# Designing a nanobody against a bacterial helix-turn-helix transcriptional regulator

The target, a bacterial helix-turn-helix transcriptional regulator: MVEKIFRSQCPISSGLDLFGDKWSLLIVRDLLYHSERTFKDFSQSSENISSARLADRLSKLEKSGFLTKSKHPTNKKVFLYHLTQKGRDLAPILAEFVCWSNKYLNDHISEESKLFAEQLKDNREQVLSKYQNP

The starting nanobody, numbered sequentially along its chain: EVQLVESGGGLVQPGGSLRLSCAASGFRFDLWTMSWVRQAPGKGLEWIGRISGFDKTRYNPSLKSLVTISRDNSKNTLYLQMNSLRAEDTATYYCARNPPLYDAMDYWGQGTTVTVSS

Predicted starting complex, target first:
Amino acid sequence: MVEKIFRSQCPISSGLDLFGDKWSLLIVRDLLYHSERTFKDFSQSSENISSARLADRLSKLEKSGFLTKSKHPTNKKVFLYHLTQKGRDLAPILAEFVCWSNKYLNDHISEESKLFAEQLKDNREQVLSKYQNP
Amino acid sequence: EVQLVESGGGLVQPGGSLRLSCAASGFRFDLWTMSWVRQAPGKGLEWIGRISGFDKTRYNPSLKSLVTISRDNSKNTLYLQMNSLRAEDTATYYCARNPPLYDAMDYWGQGTTVTVSS
């Protein structure tokens, strides 16, 4: 019997069921680089996620164990979001997006992304370790 | 709060050298690409170059032989070494950070002024 959230036992399909939408991995991206973000910070990303969609994704990612939230130290009505280790372990998956896009979407992606792809080619373990083991 | 504070500006004679510093706090400095940008009086912004968190550099080709960007991640500090300074290098020099995977700068320091004059 397949769990309500998972379409099958396929590990690729199961990952997609948790973070295969357009937004989940971008939320993870921002938390890998910033360490903590508020709801407002996420809403200001270049990809223009709606407030309703952002709230839904943050809730689902929290319930699935990818991130946690705490009260902002100076504004108790605001939450700060953080990745768990499970969330940080998505970094190698994001790195493969960068590498694939550098190969096939080279004329579209930023120069900064090409530089990062070069770093992953040259020093993959060192690069990923900084994101996964802060 | 993110802070970028430049220092090391001042008056220098033509042909001289100067090292600018940018002290960073409030973010994971070692993960972020950092840029130097300058603005001469009455002119637009001129990108000098950038350095990744893993010491990969890119420079404005017109300035490449005159500048060196480095960083010390243990001190959260970005550096700009400038040599053979000319009057046209008189400008306010800014450090800025680049959002990962984008060719934009999302936070800027207040700048430090370099005046090259005899």

All structures and effects here are computed rather than measured, with each outcome resting on a predicted interface score.

## Candidate 1

Problem: The starting nanobody is our template. What happens when R50L+R58L turns two CDR2 arginines into leucines?

Solution: The score is about the same, and the template stays. Binder R50 gives up a salt bridge to target E112, against which L50 only packs. Binder position 58 loses its bridge to target E118 and finds no steady partner. A new hydrogen bond from binder N98 to target E112 may compensate.

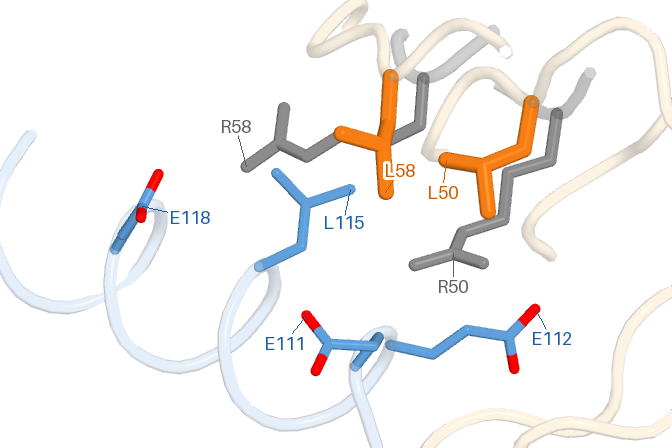
R50L+R58L near target E112 and E118, with old side chains gray, new ones orange and target residues blue. Each close-up shows one of several predicted models, with close polar atoms joined by dashes; the discussion ignores those that don't recur across predictions.

## Candidate 2

Problem: How does a smaller aromatic ring, W32F, fare in CDR1?

Solution: It scores level with the template and is set aside. Tryptophan hydrogen-bonds to the backbone of target Y33 and rests against H34. Phenylalanine cannot donate that bond but packs against both residues, perhaps an even trade.

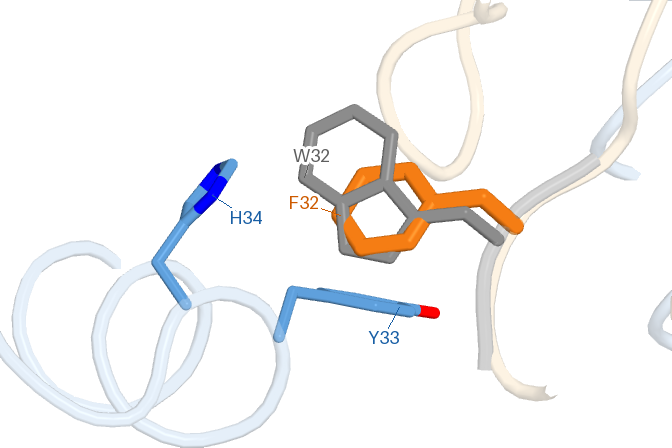
W32F beside target Y33 and H34.

## Candidate 3

Problem: What follows from changing CDR1 and CDR3 together with R28T+P100F?

Solution: This candidate is far inferior by the score and is dropped. In the template, binder R28 hydrogen-bonds to the backbone of target K130, and binder P100 lies against target Y33. The mutant cannot be placed reliably, so its contacts are unknown, and neither mutation can be blamed alone.

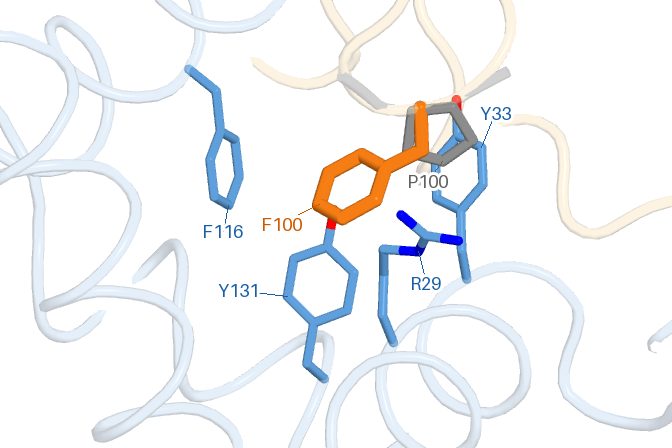
P100F with target R29, Y33, F116 and Y131.

## Candidate 4

Problem: What does L101F, an aromatic ring for a CDR3 leucine, do?

Solution: L101F is superior by the score and enters the template. Leucine sits among target Y33, V98, S113 and F116. Phenylalanine keeps these neighbors, along with backbone hydrogen bonds to target S110 and S113, and also reaches R29. The larger ring probably fills this mostly hydrophobic pocket more completely.

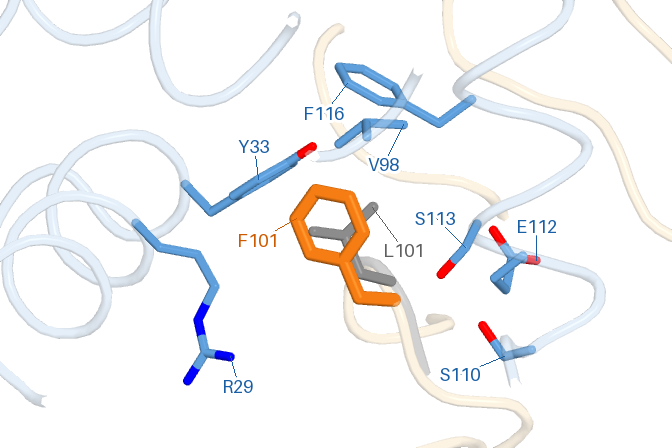
L101F among target R29, Y33, V98, S113 and F116.

## Candidate 5

Problem: Next door, Y102R introduces a positive charge. How does the score respond?

Solution: It hardly moves, so tyrosine stays. Binder Y102 hydrogen-bonds to target R29 and E47 and packs against S46, whereas arginine only grazes S110 and E112. Binder F101 also loses its backbone bond to target S113. The contacts do not explain why these losses are tolerated.

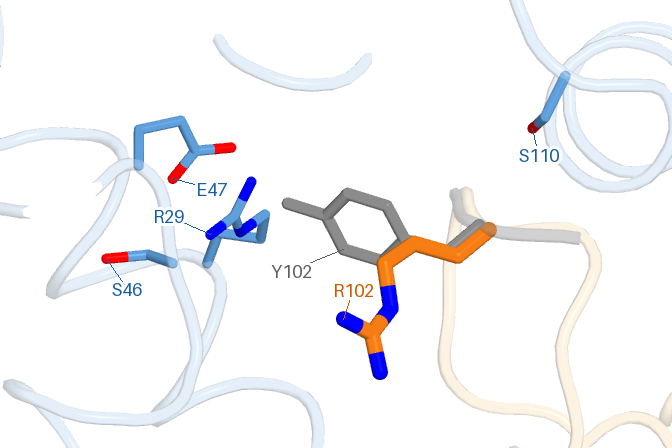
Y102R near target R29, S46, E47 and S110.

## Candidate 6

Problem: What if F101Y adds a hydroxyl to the ring in the pocket?

Solution: The two designs are comparable by the score, and the template keeps F101. Tyrosine still meets target R29, Y33, V98 and F116 and retains the backbone bond to S110, but loses contact with S113. The pocket appears to accept either ring.

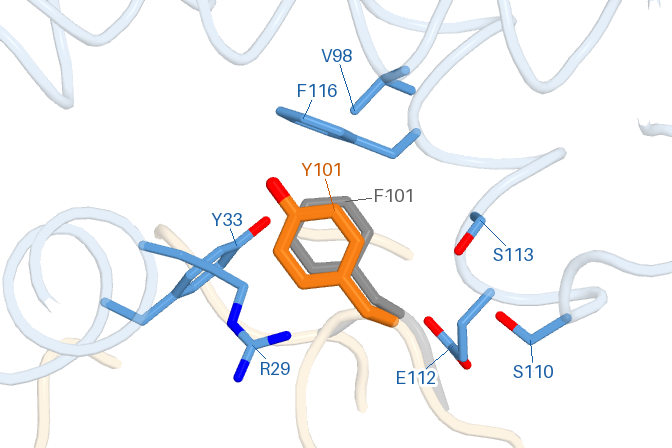
F101Y among target R29, Y33, V98, S113 and F116.

## Candidate 7

Problem: How does a methyl side chain at the same position, F101A, compare?

Solution: By the score it is far inferior, and F101 remains. No dependable binding arrangement is predicted. Alanine presumably leaves empty the space that phenylalanine fills between target Y33, V98 and F116.

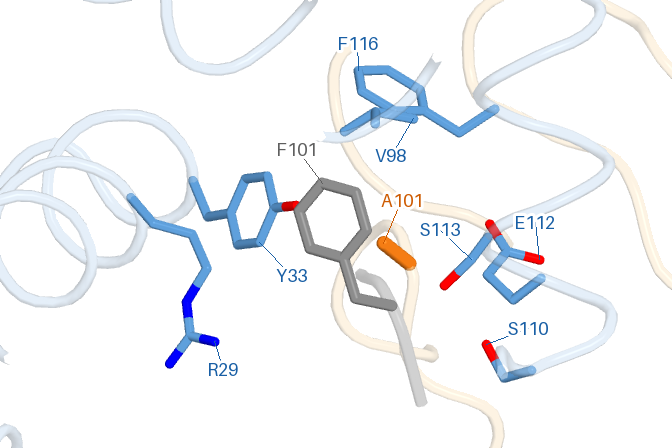
F101A among target R29, Y33, V98, S113 and F116.

## Candidate 8

Problem: What does W32F do in a template that carries F101?

Solution: Here it is superior by the score and is carried forward. As before, a hydrogen bond to the target Y33 backbone gives way to packing against Y33, while contact with H34 persists. Binder F54 also loses a backbone bond to target Q119. Binder positions 32 and 101 both touch target Y33, so the preferred ring at one may depend on the other.

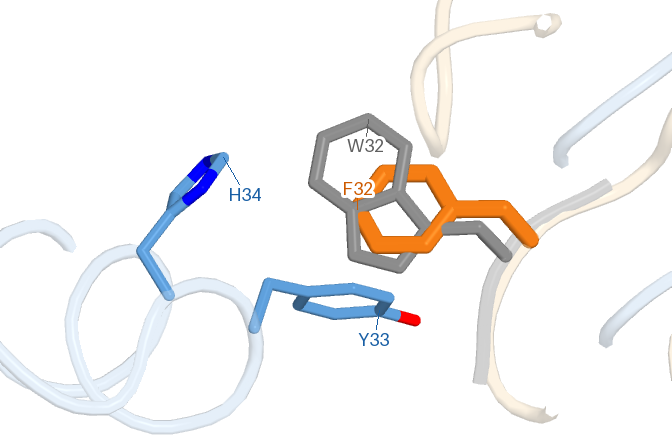
W32F beside target Y33 and H34.

## Candidate 9

Problem: In CDR2, K56I exchanges a charge for a branched hydrophobic side chain. What is the effect?

Solution: The score is essentially unchanged, as is the template. Lysine forms a salt bridge with target D122 and lies along L115 and E118. Isoleucine loses the bridge but extends the packing to Q119, while binder D30 gains contact with target K130. These changes may cancel out.

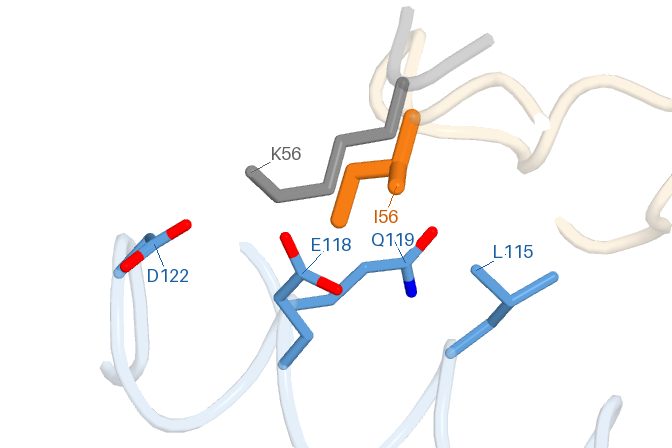
K56I near target L115, E118, Q119 and D122.

## Candidate 10

Problem: What comes of replacing a CDR3 proline with tryptophan, P100W?

Solution: The result is far inferior by the score and is discarded. Proline nestles against target Y33, whereas the mutant has no trustworthy placement. Both candidates with a large aromatic here fare poorly, suggesting that space is tight or that proline's rigidity shapes the loop.

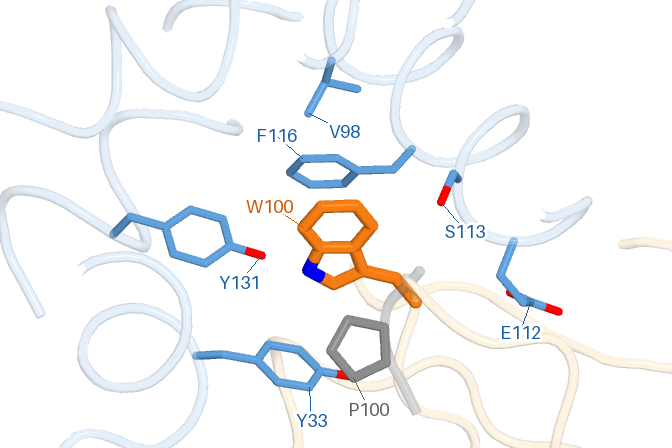
P100W with target Y33, V98, F116 and Y131.

## Candidate 11

Problem: D103N removes a CDR3 negative charge close to target E112. How does it fare?

Solution: It is inferior by the score, so D103 stays. Despite the nearby like charge, aspartate accepts hydrogen bonds from the backbone of target E111 and E112 and packs against S110 and E111. Asparagine retains only the S110 contact. Those bonds seem to outweigh any repulsion.

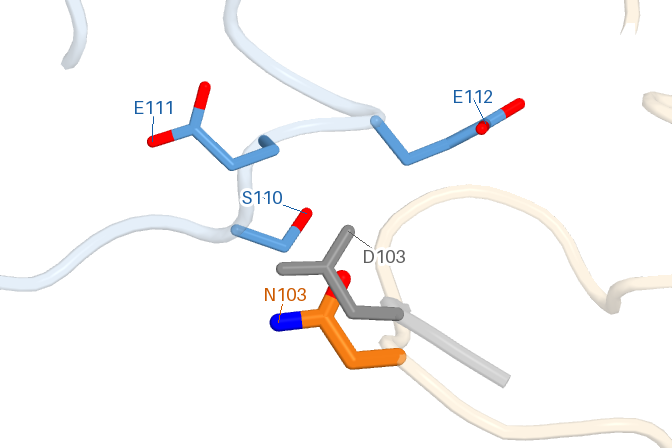
D103N beside target S110, E111 and E112.

## Candidate 12

Problem: With F32 in the template, what is the effect of Y102R?

Solution: The score rates it superior, and R102 joins the template. Tyrosine's hydrogen bonds to target R29 and E47 disappear, and arginine merely brushes S46, S110 and E112. Attraction to nearby acidic residues is possible, but the contacts explain neither the gain nor the difference from candidate 5.

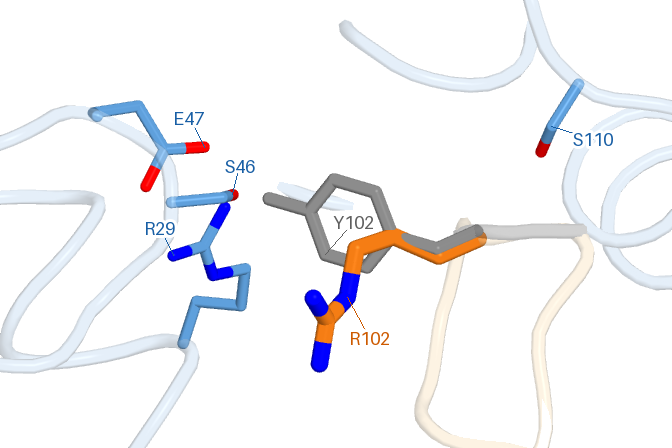
Y102R near target R29, S46, E47 and S110.

## Candidate 13

Problem: What does K56I+P99K, spanning CDR2 and CDR3, produce?

Solution: The pair roughly ties with the template and is not kept. Binder I56 gives up target D122 while still packing against L115, E118 and Q119. Binder position 99 only skims target E112 as either proline or lysine. The backbones of binder G53 and F54 gain hydrogen bonds to target Q119, and F54 reaches target N123, without a net benefit.

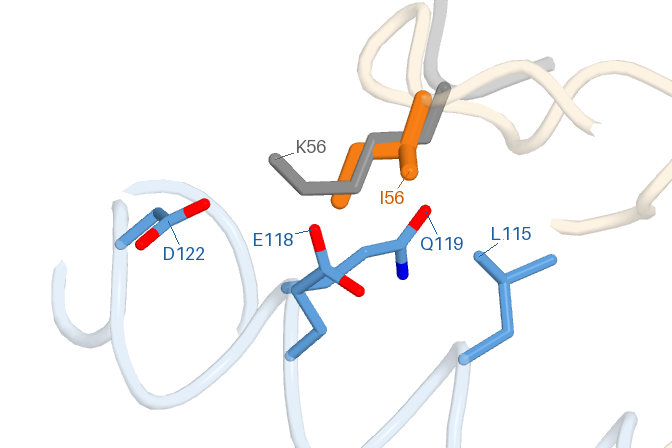
K56I near target L115, E118, Q119 and D122.

## Candidate 14

Problem: And if the accompanying mutation lies in CDR1, as in T33S+K56I?

Solution: This pair is superior by the score and becomes the template. Binder S33 keeps threonine's hydrogen bond to target E112 but, lacking the methyl, no longer packs against it. Binder I56 again loses target D122 and keeps L115, E118 and Q119. Target Q119 gains packing from binder S52 and backbone bonds from binder G53 and F54.

Those bonds also appear in candidate 13, so they are unlikely to be the whole explanation. Serine may contribute, but T33S is never tested alone, and the credit belongs to the pair.

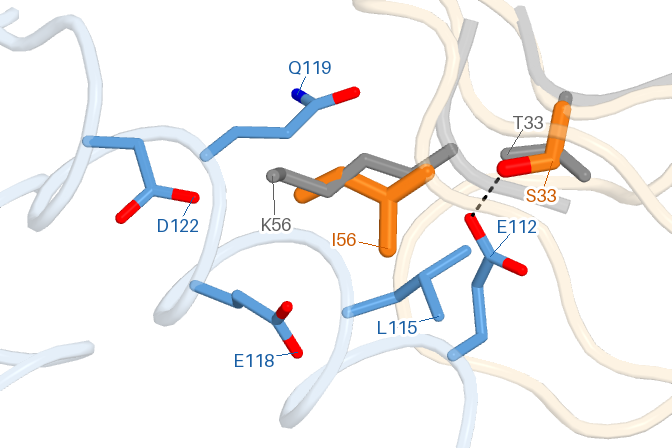
T33S+K56I with target E112, L115, E118, Q119 and D122.

## Candidate 15

Problem: What happens when F101G+R102Y places glycine in CDR3 and restores the neighboring tyrosine?

Solution: The candidate is far inferior by the score, and the template stands. Glycine keeps the backbone bond to target S110 but loses all of phenylalanine's packing. Binder Y102 again packs against target S46 and bonds to E47. Elsewhere, binder F32 loses target Y33, and binder S52 no longer packs against target Q119. An emptied pocket would fit the F101A result, although this pair also undoes a favorable mutation and does not separate the effects.

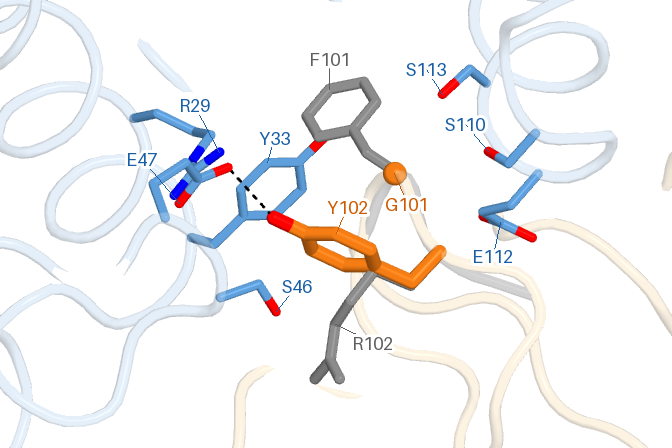
F101G+R102Y with target R29, Y33, S46, E47 and S110.

## What this target wants

The best design is candidate 14, which carries W32F+T33S+K56I+L101F+Y102R. It is far superior to the start by the score, and its interface is predicted with confidence.

Its sequence: EVQLVESGGGLVQPGGSLRLSCAASGFRFDLFSMSWVRQAPGKGLEWIGRISGFDITRYNPSLKSLVTISRDNSKNTLYLQMNSLRAEDTATYYCARNPPFRDAMDYWGQGTTVTVSS

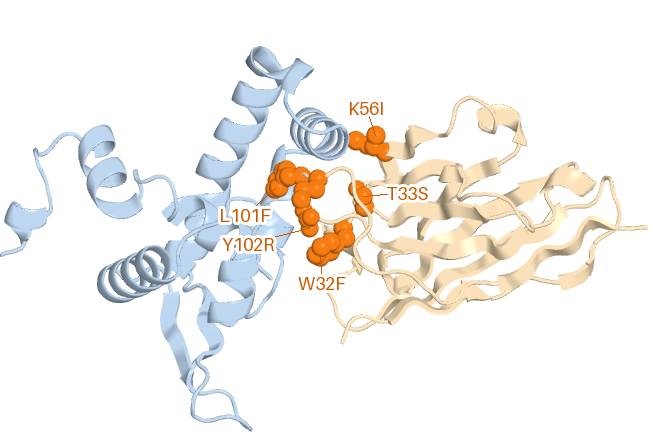
The final complex, with the target pale blue, the binder pale orange and side chains that differ from the start as orange spheres.

In CDR3, the predictions favor an aromatic ring at binder position 101, set among target R29, Y33, V98 and F116, with phenylalanine and tyrosine serving about equally. They also favor binder P100 against target Y33, and binder D103 bonded to the backbone of target E111 and E112.

In CDR1, they favor phenylalanine at binder position 32 against target Y33 and H34. A small hydrogen-bonding serine at binder position 33 is favored together with a hydrophobic isoleucine at CDR2 position 56, which lies along the target helix bearing L115 and Q119. Binder F54 packs broadly nearby but is untested, while the salt bridges from binder positions 50, 56 and 58 appear dispensable.

Context matters: binder F32 is favored only once F101 is present, and R102 only once F32 is too, so a neutral mutation can deserve another try. The predictions advise against tiny side chains at binder position 101, bulky aromatics at 100 and a neutral amide at 103.